# Mutating a Helical Minibinder Against a DUF4376 Domain-Containing Protein

The binder covers a largely helical surface of its target, a DUF4376 domain-containing protein. Alanines, leucines and a tryptophan form a nonpolar strip along this surface, with charged side chains and loops around it. The binder has 63 residues, arranged as two helices joined by a loop.

Target sequence: MTVIRRDTAPADERVAAATAADDRAFRDVVNAERTRRLTLGVDVDIPGYGWVALEGREQDQRGILGLRIEAETRVGDADQTPFPFMDREDVAHSLTPAQMVALARLGQAWVQLVFAASWAIKAADPRPADPTDDALWPPNARRPV

Starting binder sequence: NEILIESLREEIKIIKIAIERLKEKIPKIKSPERKKEAENALSKYEKKLEIDEKELEELEKAQ

The two are predicted to dock like this:
């Protein structure tokens, strides 16, 4: 036997449940927008090299972390062996270990800005009317054309 | 070392922006759970900044 209880809840319990549901829905919208912006990625201008188009999905973030660790090891060992890197636009790059470290630093810093924006939006009082407004987020920067 | 120094300076600038935004917002957070999450994030960014600033100092000395 299924028990349905919502219609008989006291008024204060109904207001609390509606408030919690609104808050969850808002957080879900913000999290979805964060994911969308991370998925679009970012173009990074590496000092002394040029532009690389980064992907920002969760798996790409893990991949760049692994490359950063290996590149830092090569820098520490004075090993100049270059890194092949295929970017979001299918451009093949050959990056020195220092260039690979720079790429990973700038990409990871951008991801950190996106997450910081999502926390700021969730904390905002009053709530922004449109949490997808570009003004609230760091740009998904693209190389100049 | 120039590439490492330039990228580290930019990373430091970005982390400082994130720290400043969290410091402005955290006192205004009403939910204790969300406030704790933001404080944990702030602590992580502050530790990262400290590490990065020390690394930058060492790289600049080596020039």

All structures and effects on binding are computed rather than measured, and reflect how a structure prediction model judges the interface. Each mutant is built on the best design so far, called the reference, and compared with it. The starting binder is the initial reference.

## 1. K48→L + E55→D

This mutant is computed to be strongly unfavorable. In the reference, binder K48 lies near the similarly charged target R68, while binder E55 forms a salt bridge with target R105. Leucine removes a possible repulsion, but aspartate shortens the acidic side chain, which may put R105 out of reach of helix 2. The mutant cannot be placed reliably on the target, so this remains an inference.

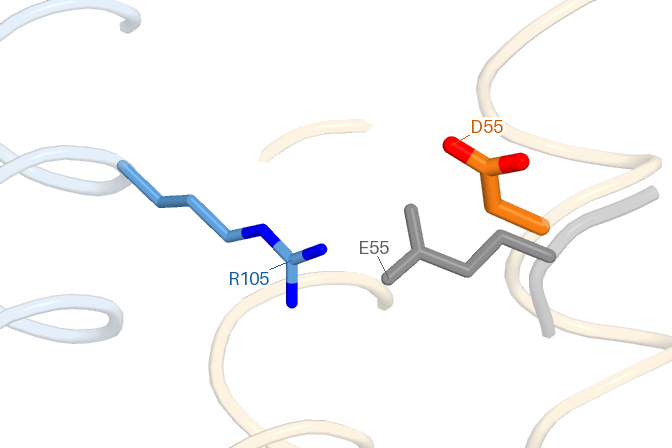
Binder E55→D beside target R105, with the old side chain gray, the new one orange and the target blue. Dashes in these pictures mark polar contacts in a single prediction; the text goes by what most predictions agree on, which may be fewer bonds.

## 2. I14→L + R34→W

The modelled interaction is essentially unchanged, and the reference stays. On binder helix 1, L14 rests against target A109 and L113 just as isoleucine does. On helix 2, R34 pairs with target D23 but lies near the positive target R27; tryptophan exchanges both relationships for packing against target R27 and K122. The gains and losses plausibly cancel.

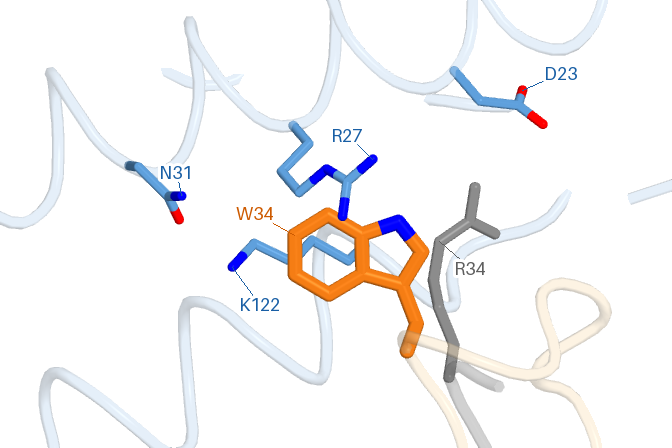
Binder R34→W with target D23, R27, N31 and K122.

## 3. L8→M + I14→K

By the score, this pair is far inferior, and no dependable binding geometry emerges. In the reference, binder L8 leans on target R105, and binder I14 covers target A109 and L113. Methionine remains nonpolar, whereas lysine brings a charge to a hydrophobic patch. The cost of burying that charge is the likelier explanation, although the mutations are not tested apart.

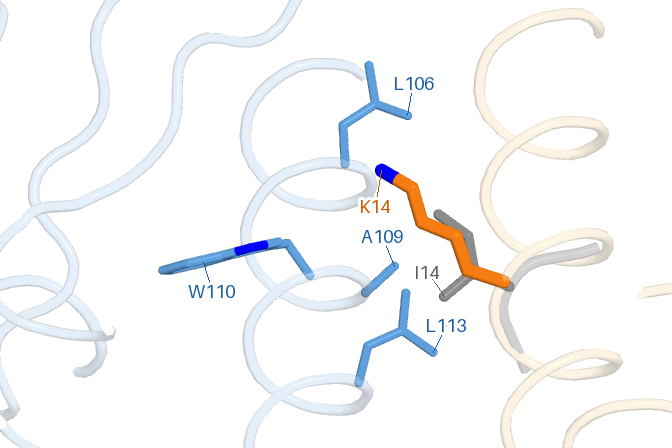
Binder I14→K with target L106, A109, W110 and L113.

## 4. L8→E + Y45→F

The modelled interaction gets weaker. Binder E8 stays against target R105 and adds a salt bridge to it. On helix 2, F45 retains the packing of tyrosine against target Q112 and W119 and also reaches A116, but without a hydroxyl it loses the hydrogen bond to the Q112 backbone. That bond may be worth more than the new contacts, or position 8 may prefer leucine.

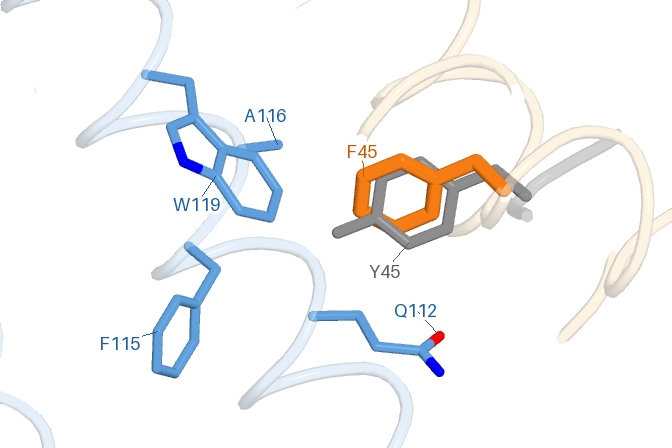
Binder Y45→F with target Q112, F115, A116 and W119.

## 5. A18→G + R34→K

These mutations are computed to be unfavorable. Binder A18 grazes target L113 and A116, while glycine keeps only a light contact with L113. Binder K34 loses the salt bridge that arginine makes to target D23, yet remains near the positive target R27. Either the poorer charge balance or the flexibility of glycine within helix 1 could be responsible.

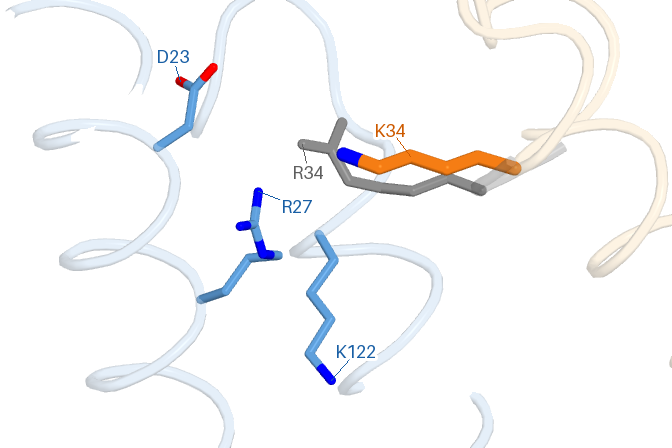
Binder R34→K with target D23, R27 and K122.

## 6. E11→Q + E55→F

The mutant is greatly inferior by the score. In the reference, binder E11 forms salt bridges with target R68 and R105, and binder E55 meets R105 from the other helix. Both replacements are neutral, and the prediction no longer settles on a trustworthy complex. The target arginines appear to need acidic partners, though the share due to each glutamate is unknown.

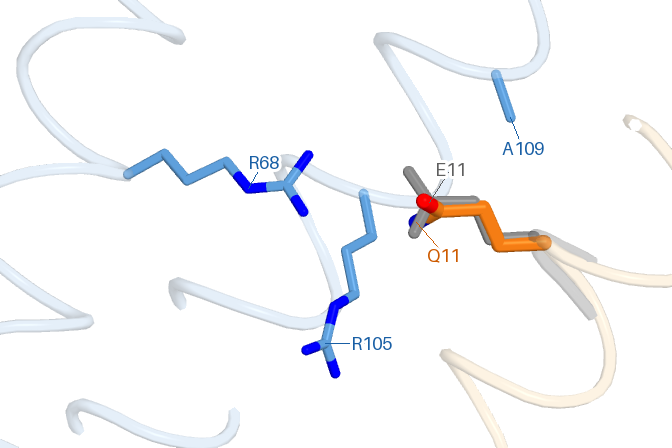
Binder E11→Q, laid onto the earlier design's pose, with target R68, R105 and A109.

## 7. L4→V + Y45→R

Here the modelled interaction weakens. Near the start of binder helix 1, the shorter V4 still meets target A98 and keeps the backbone hydrogen bond to target R105, but no longer reaches V101. Binder R45 only brushes target Q112 and F115, giving up the hydrogen bond and aromatic packing of tyrosine. Binder S7 also loses its hydrogen bond to R105, which suggests a looser fit on both helices.

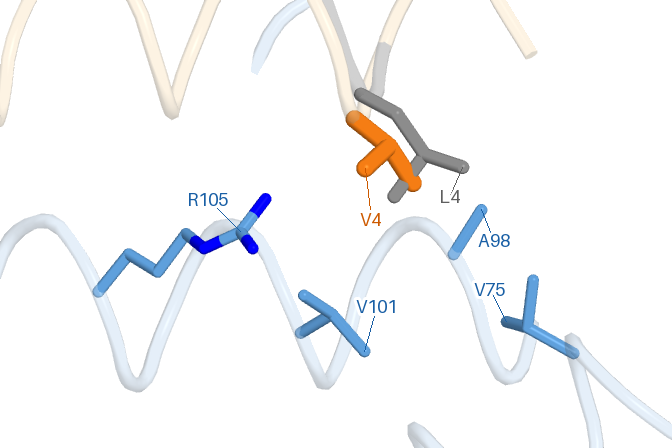
Binder L4→V with target V75, A98, V101 and R105.

## 8. K25→G + R34→K

This mutant is computed to be favorable and becomes the reference. At the end of binder helix 1, K25 lies against target A120, whereas glycine just skims target A123. Binder K34 gives up the salt bridge to target D23 and has only a glancing contact with target R27. Elsewhere, binder R21 settles against target A117.

Because R34→K also occurs in the inferior mutant 5, it is not enough to ensure a gain. Removing the side chain at position 25 may let the helix sit more snugly. Both mutations are carried forward.

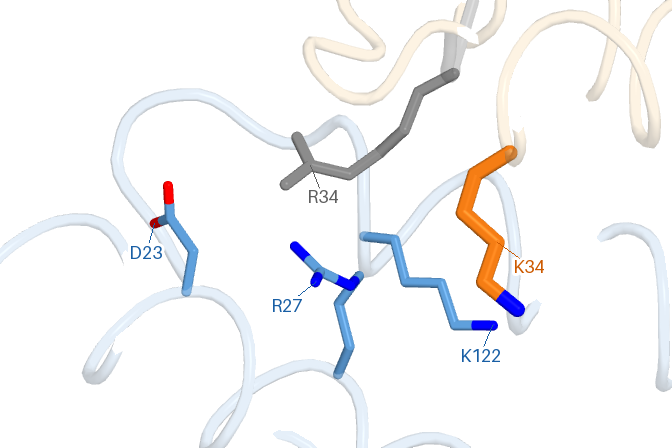
Binder R34→K beside target D23, R27 and K122.

## 9. R21→Y + K35→A

The result is about level by the score, so neither mutation is kept. Binder R21 contacts target A117 and donates a hydrogen bond to the backbone of target L136. Tyrosine loses that bond but spreads over target L113, A116, A117 and A120, apparently an even exchange. Position 35, on binder helix 2, makes no persistent target contact as lysine or alanine.

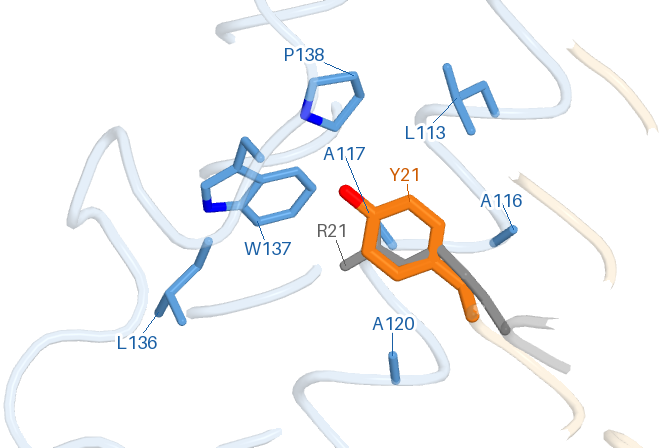
Binder R21→Y with target L113, A116, A117, A120 and L136 through P138.

## 10. L8→F + K48→R

The modelled interaction gets much weaker. Locally little changes: binder F8 still lies against target R105, and binder R48 keeps a positive charge near target R68. However, R105 loses both its backbone hydrogen bond with binder L4 and its salt bridge with binder E55. One reading is that the bulky ring disturbs R105, although R48 may also contribute.

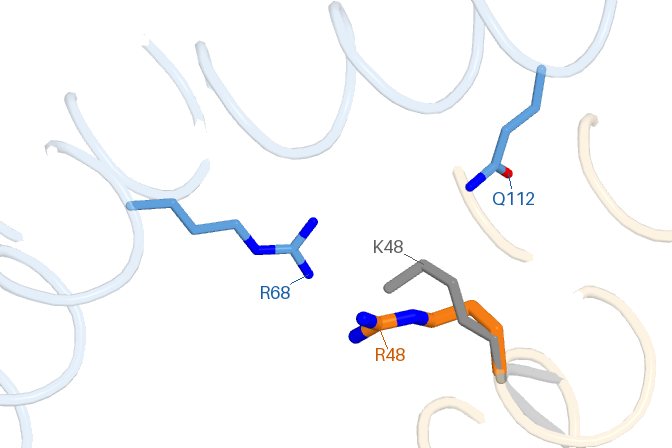
Binder K48→R with target R68 and Q112.

## 11. E11→K + R21→Q

This combination is computed to be highly unfavorable, with no reliable placement on the target. Binder K11 puts a positive charge where glutamate pairs with target R68 and R105, probably turning attraction into repulsion. Glutamine at binder position 21 may also forfeit the contacts with target A117 and L136. Together with mutant 6, the result suggests that position 11 should be acidic.

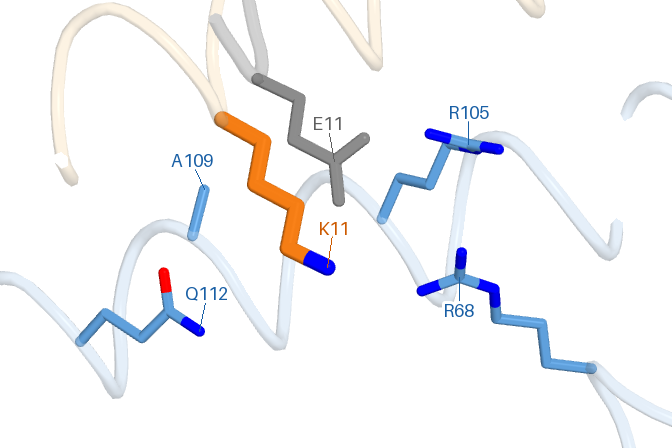
Binder E11→K with target R68, R105, A109 and Q112.

## 12. S7→K + Y45→A

By the score the mutant is far inferior, and its position on the target is uncertain. In the reference, the small binder S7 fits against target A102 and hydrogen-bonds to R105, a setting in which lysine is likely too long and unfavorably charged. Alanine at binder position 45 removes the ring and hydroxyl that engage target Q112. Either mutation could account for the decline.

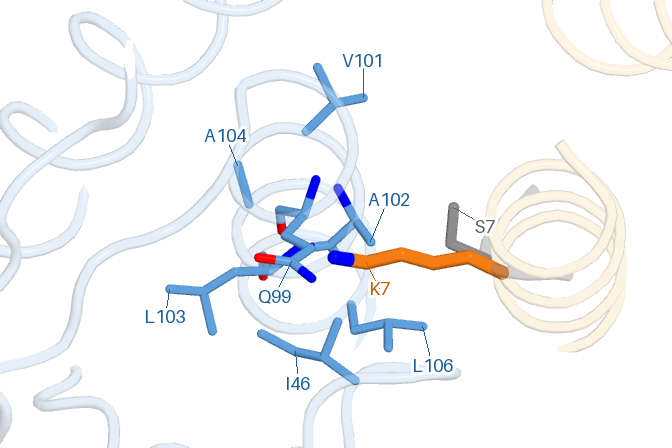
Binder S7→K, laid onto the earlier design's pose, with nearby target residues including I46, Q99, A102 and L106.

## 13. L4→Y + E10→Y

The modelled interaction weakens sharply. In the reference, binder L4 sits against target A98 and V101, and binder E10 lies along target L106. Two large rings may prevent helix 1 from lying close to the target helix, but the predicted complex is too uncertain to show their contacts.

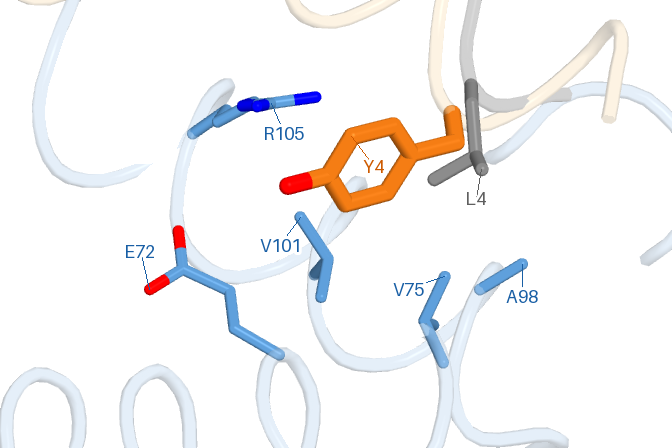
Binder L4→Y with target E72, V75, A98, V101 and R105.

## 14. S7→Q + I14→F

Together these mutations are computed to be very unfavorable. Both enlarge binder side chains that face the target: position 7 at target A102 and R105, and position 14 at target A109 and L113. No credible bound arrangement is found. Crowding is a reasonable inference, since the similarly sized leucine is tolerated at position 14 in mutant 2.

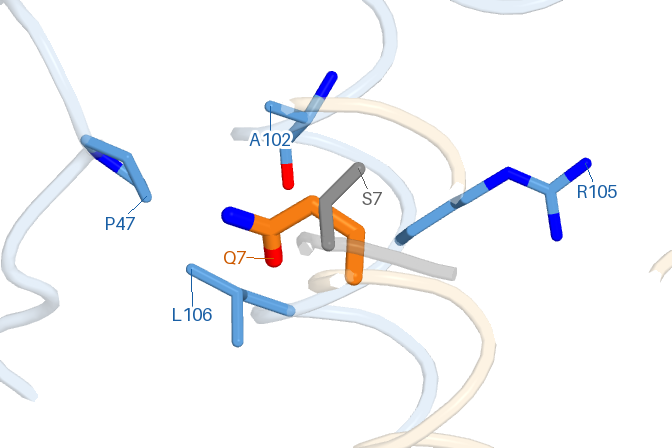
Binder S7→Q with target P47, A102, R105 and L106.

## 15. I29→S + K35→A

The modelled interaction gets much stronger, and this mutant becomes the reference. The mutated residues' own contacts do not explain it. In the binder loop, I29 grazes target A123, while serine has no lasting contact; binder A35 gains only a light touch on A123.

The larger changes occur elsewhere. Binder G25 forms a backbone-to-backbone hydrogen bond with target A124, binder K34 also bonds to the A124 backbone, and binder R21 reaches target P138. Binder K48 is no longer near the like charge of target R68. In exchange, binder E11 loses its salt bridge to R68, and binder L22 leaves target W119.

Smaller side chains may allow this end of the binder to reseat against the target loop. K35→A brings no evident gain in mutant 9, which points toward I29→S or the combination.

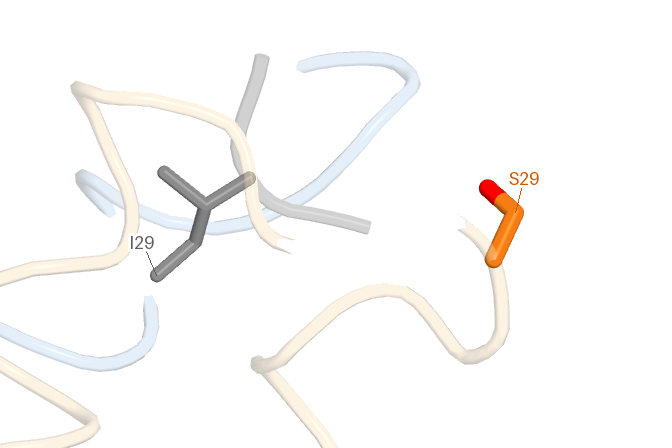
Binder I29→S, with the old binder laid onto the new pose and no target residue near enough to draw.

## 16. K30→S + K44→E

The pair is computed to be roughly neutral, and the reference is retained. In the binder loop, K30 has no stable target contact, and serine only brushes target A123 and D125. Position 44 on helix 2 has no consistent partner with either charge. Binder K34 loses its salt bridge to target D125 and comes near the positive target R127, with little apparent net effect.

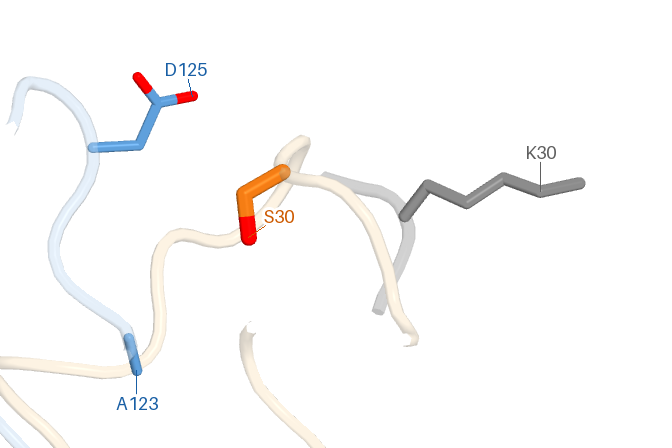
Binder K30→S, with the old binder laid onto the new pose, beside target A123 and D125.

## The resulting design

The best design is mutant 15, which carries K25→G + I29→S + R34→K + K35→A. It is far superior to the starting binder by the score, and its interface is predicted with confidence.

Final binder sequence: NEILIESLREEIKIIKIAIERLKEGIPKSKSPEKAKEAENALSKYEKKLEIDEKELEELEKAQ

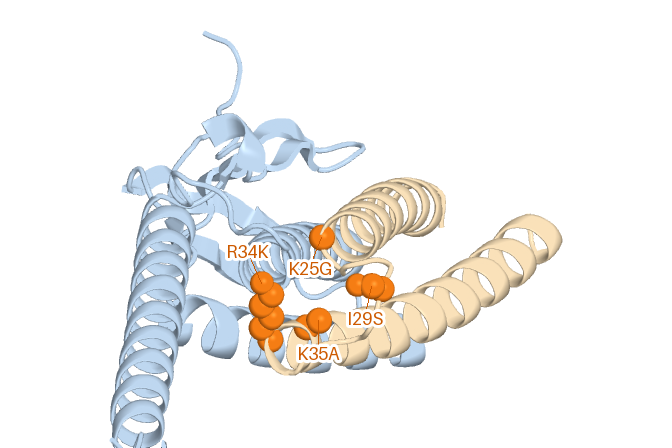
The final complex, with the target pale blue, the binder pale orange and the side chains that differ from the start as orange spheres.

## What this target wants from a binder

Because the mutations come in pairs, preferences at single positions are inferred. The predictions favor a binder that surrounds target R105, with glutamates at binder positions 11 and 55, a small hydrogen-bonding serine at 7, and leucines at 4 and 8. Binder position 14 suits a medium aliphatic side chain, isoleucine or leucine, over target A109 and L113. Position 45 suits tyrosine, which both lies against target Q112 and bonds to its backbone.

Around the binder loop, the predictions favor the small residues G25, S29 and A35 together with K34, a combination in which the binder hydrogen-bonds to the backbone of target A124. Binder positions 21, 30, 34 and 44 appear to allow some variation.

The predictions argue against removing or shortening the acids that face target R105, placing lysine at binder positions 7, 11 or 14, and crowding the contact face of helix 1 with aromatic rings at positions 4, 8, 10 or 14.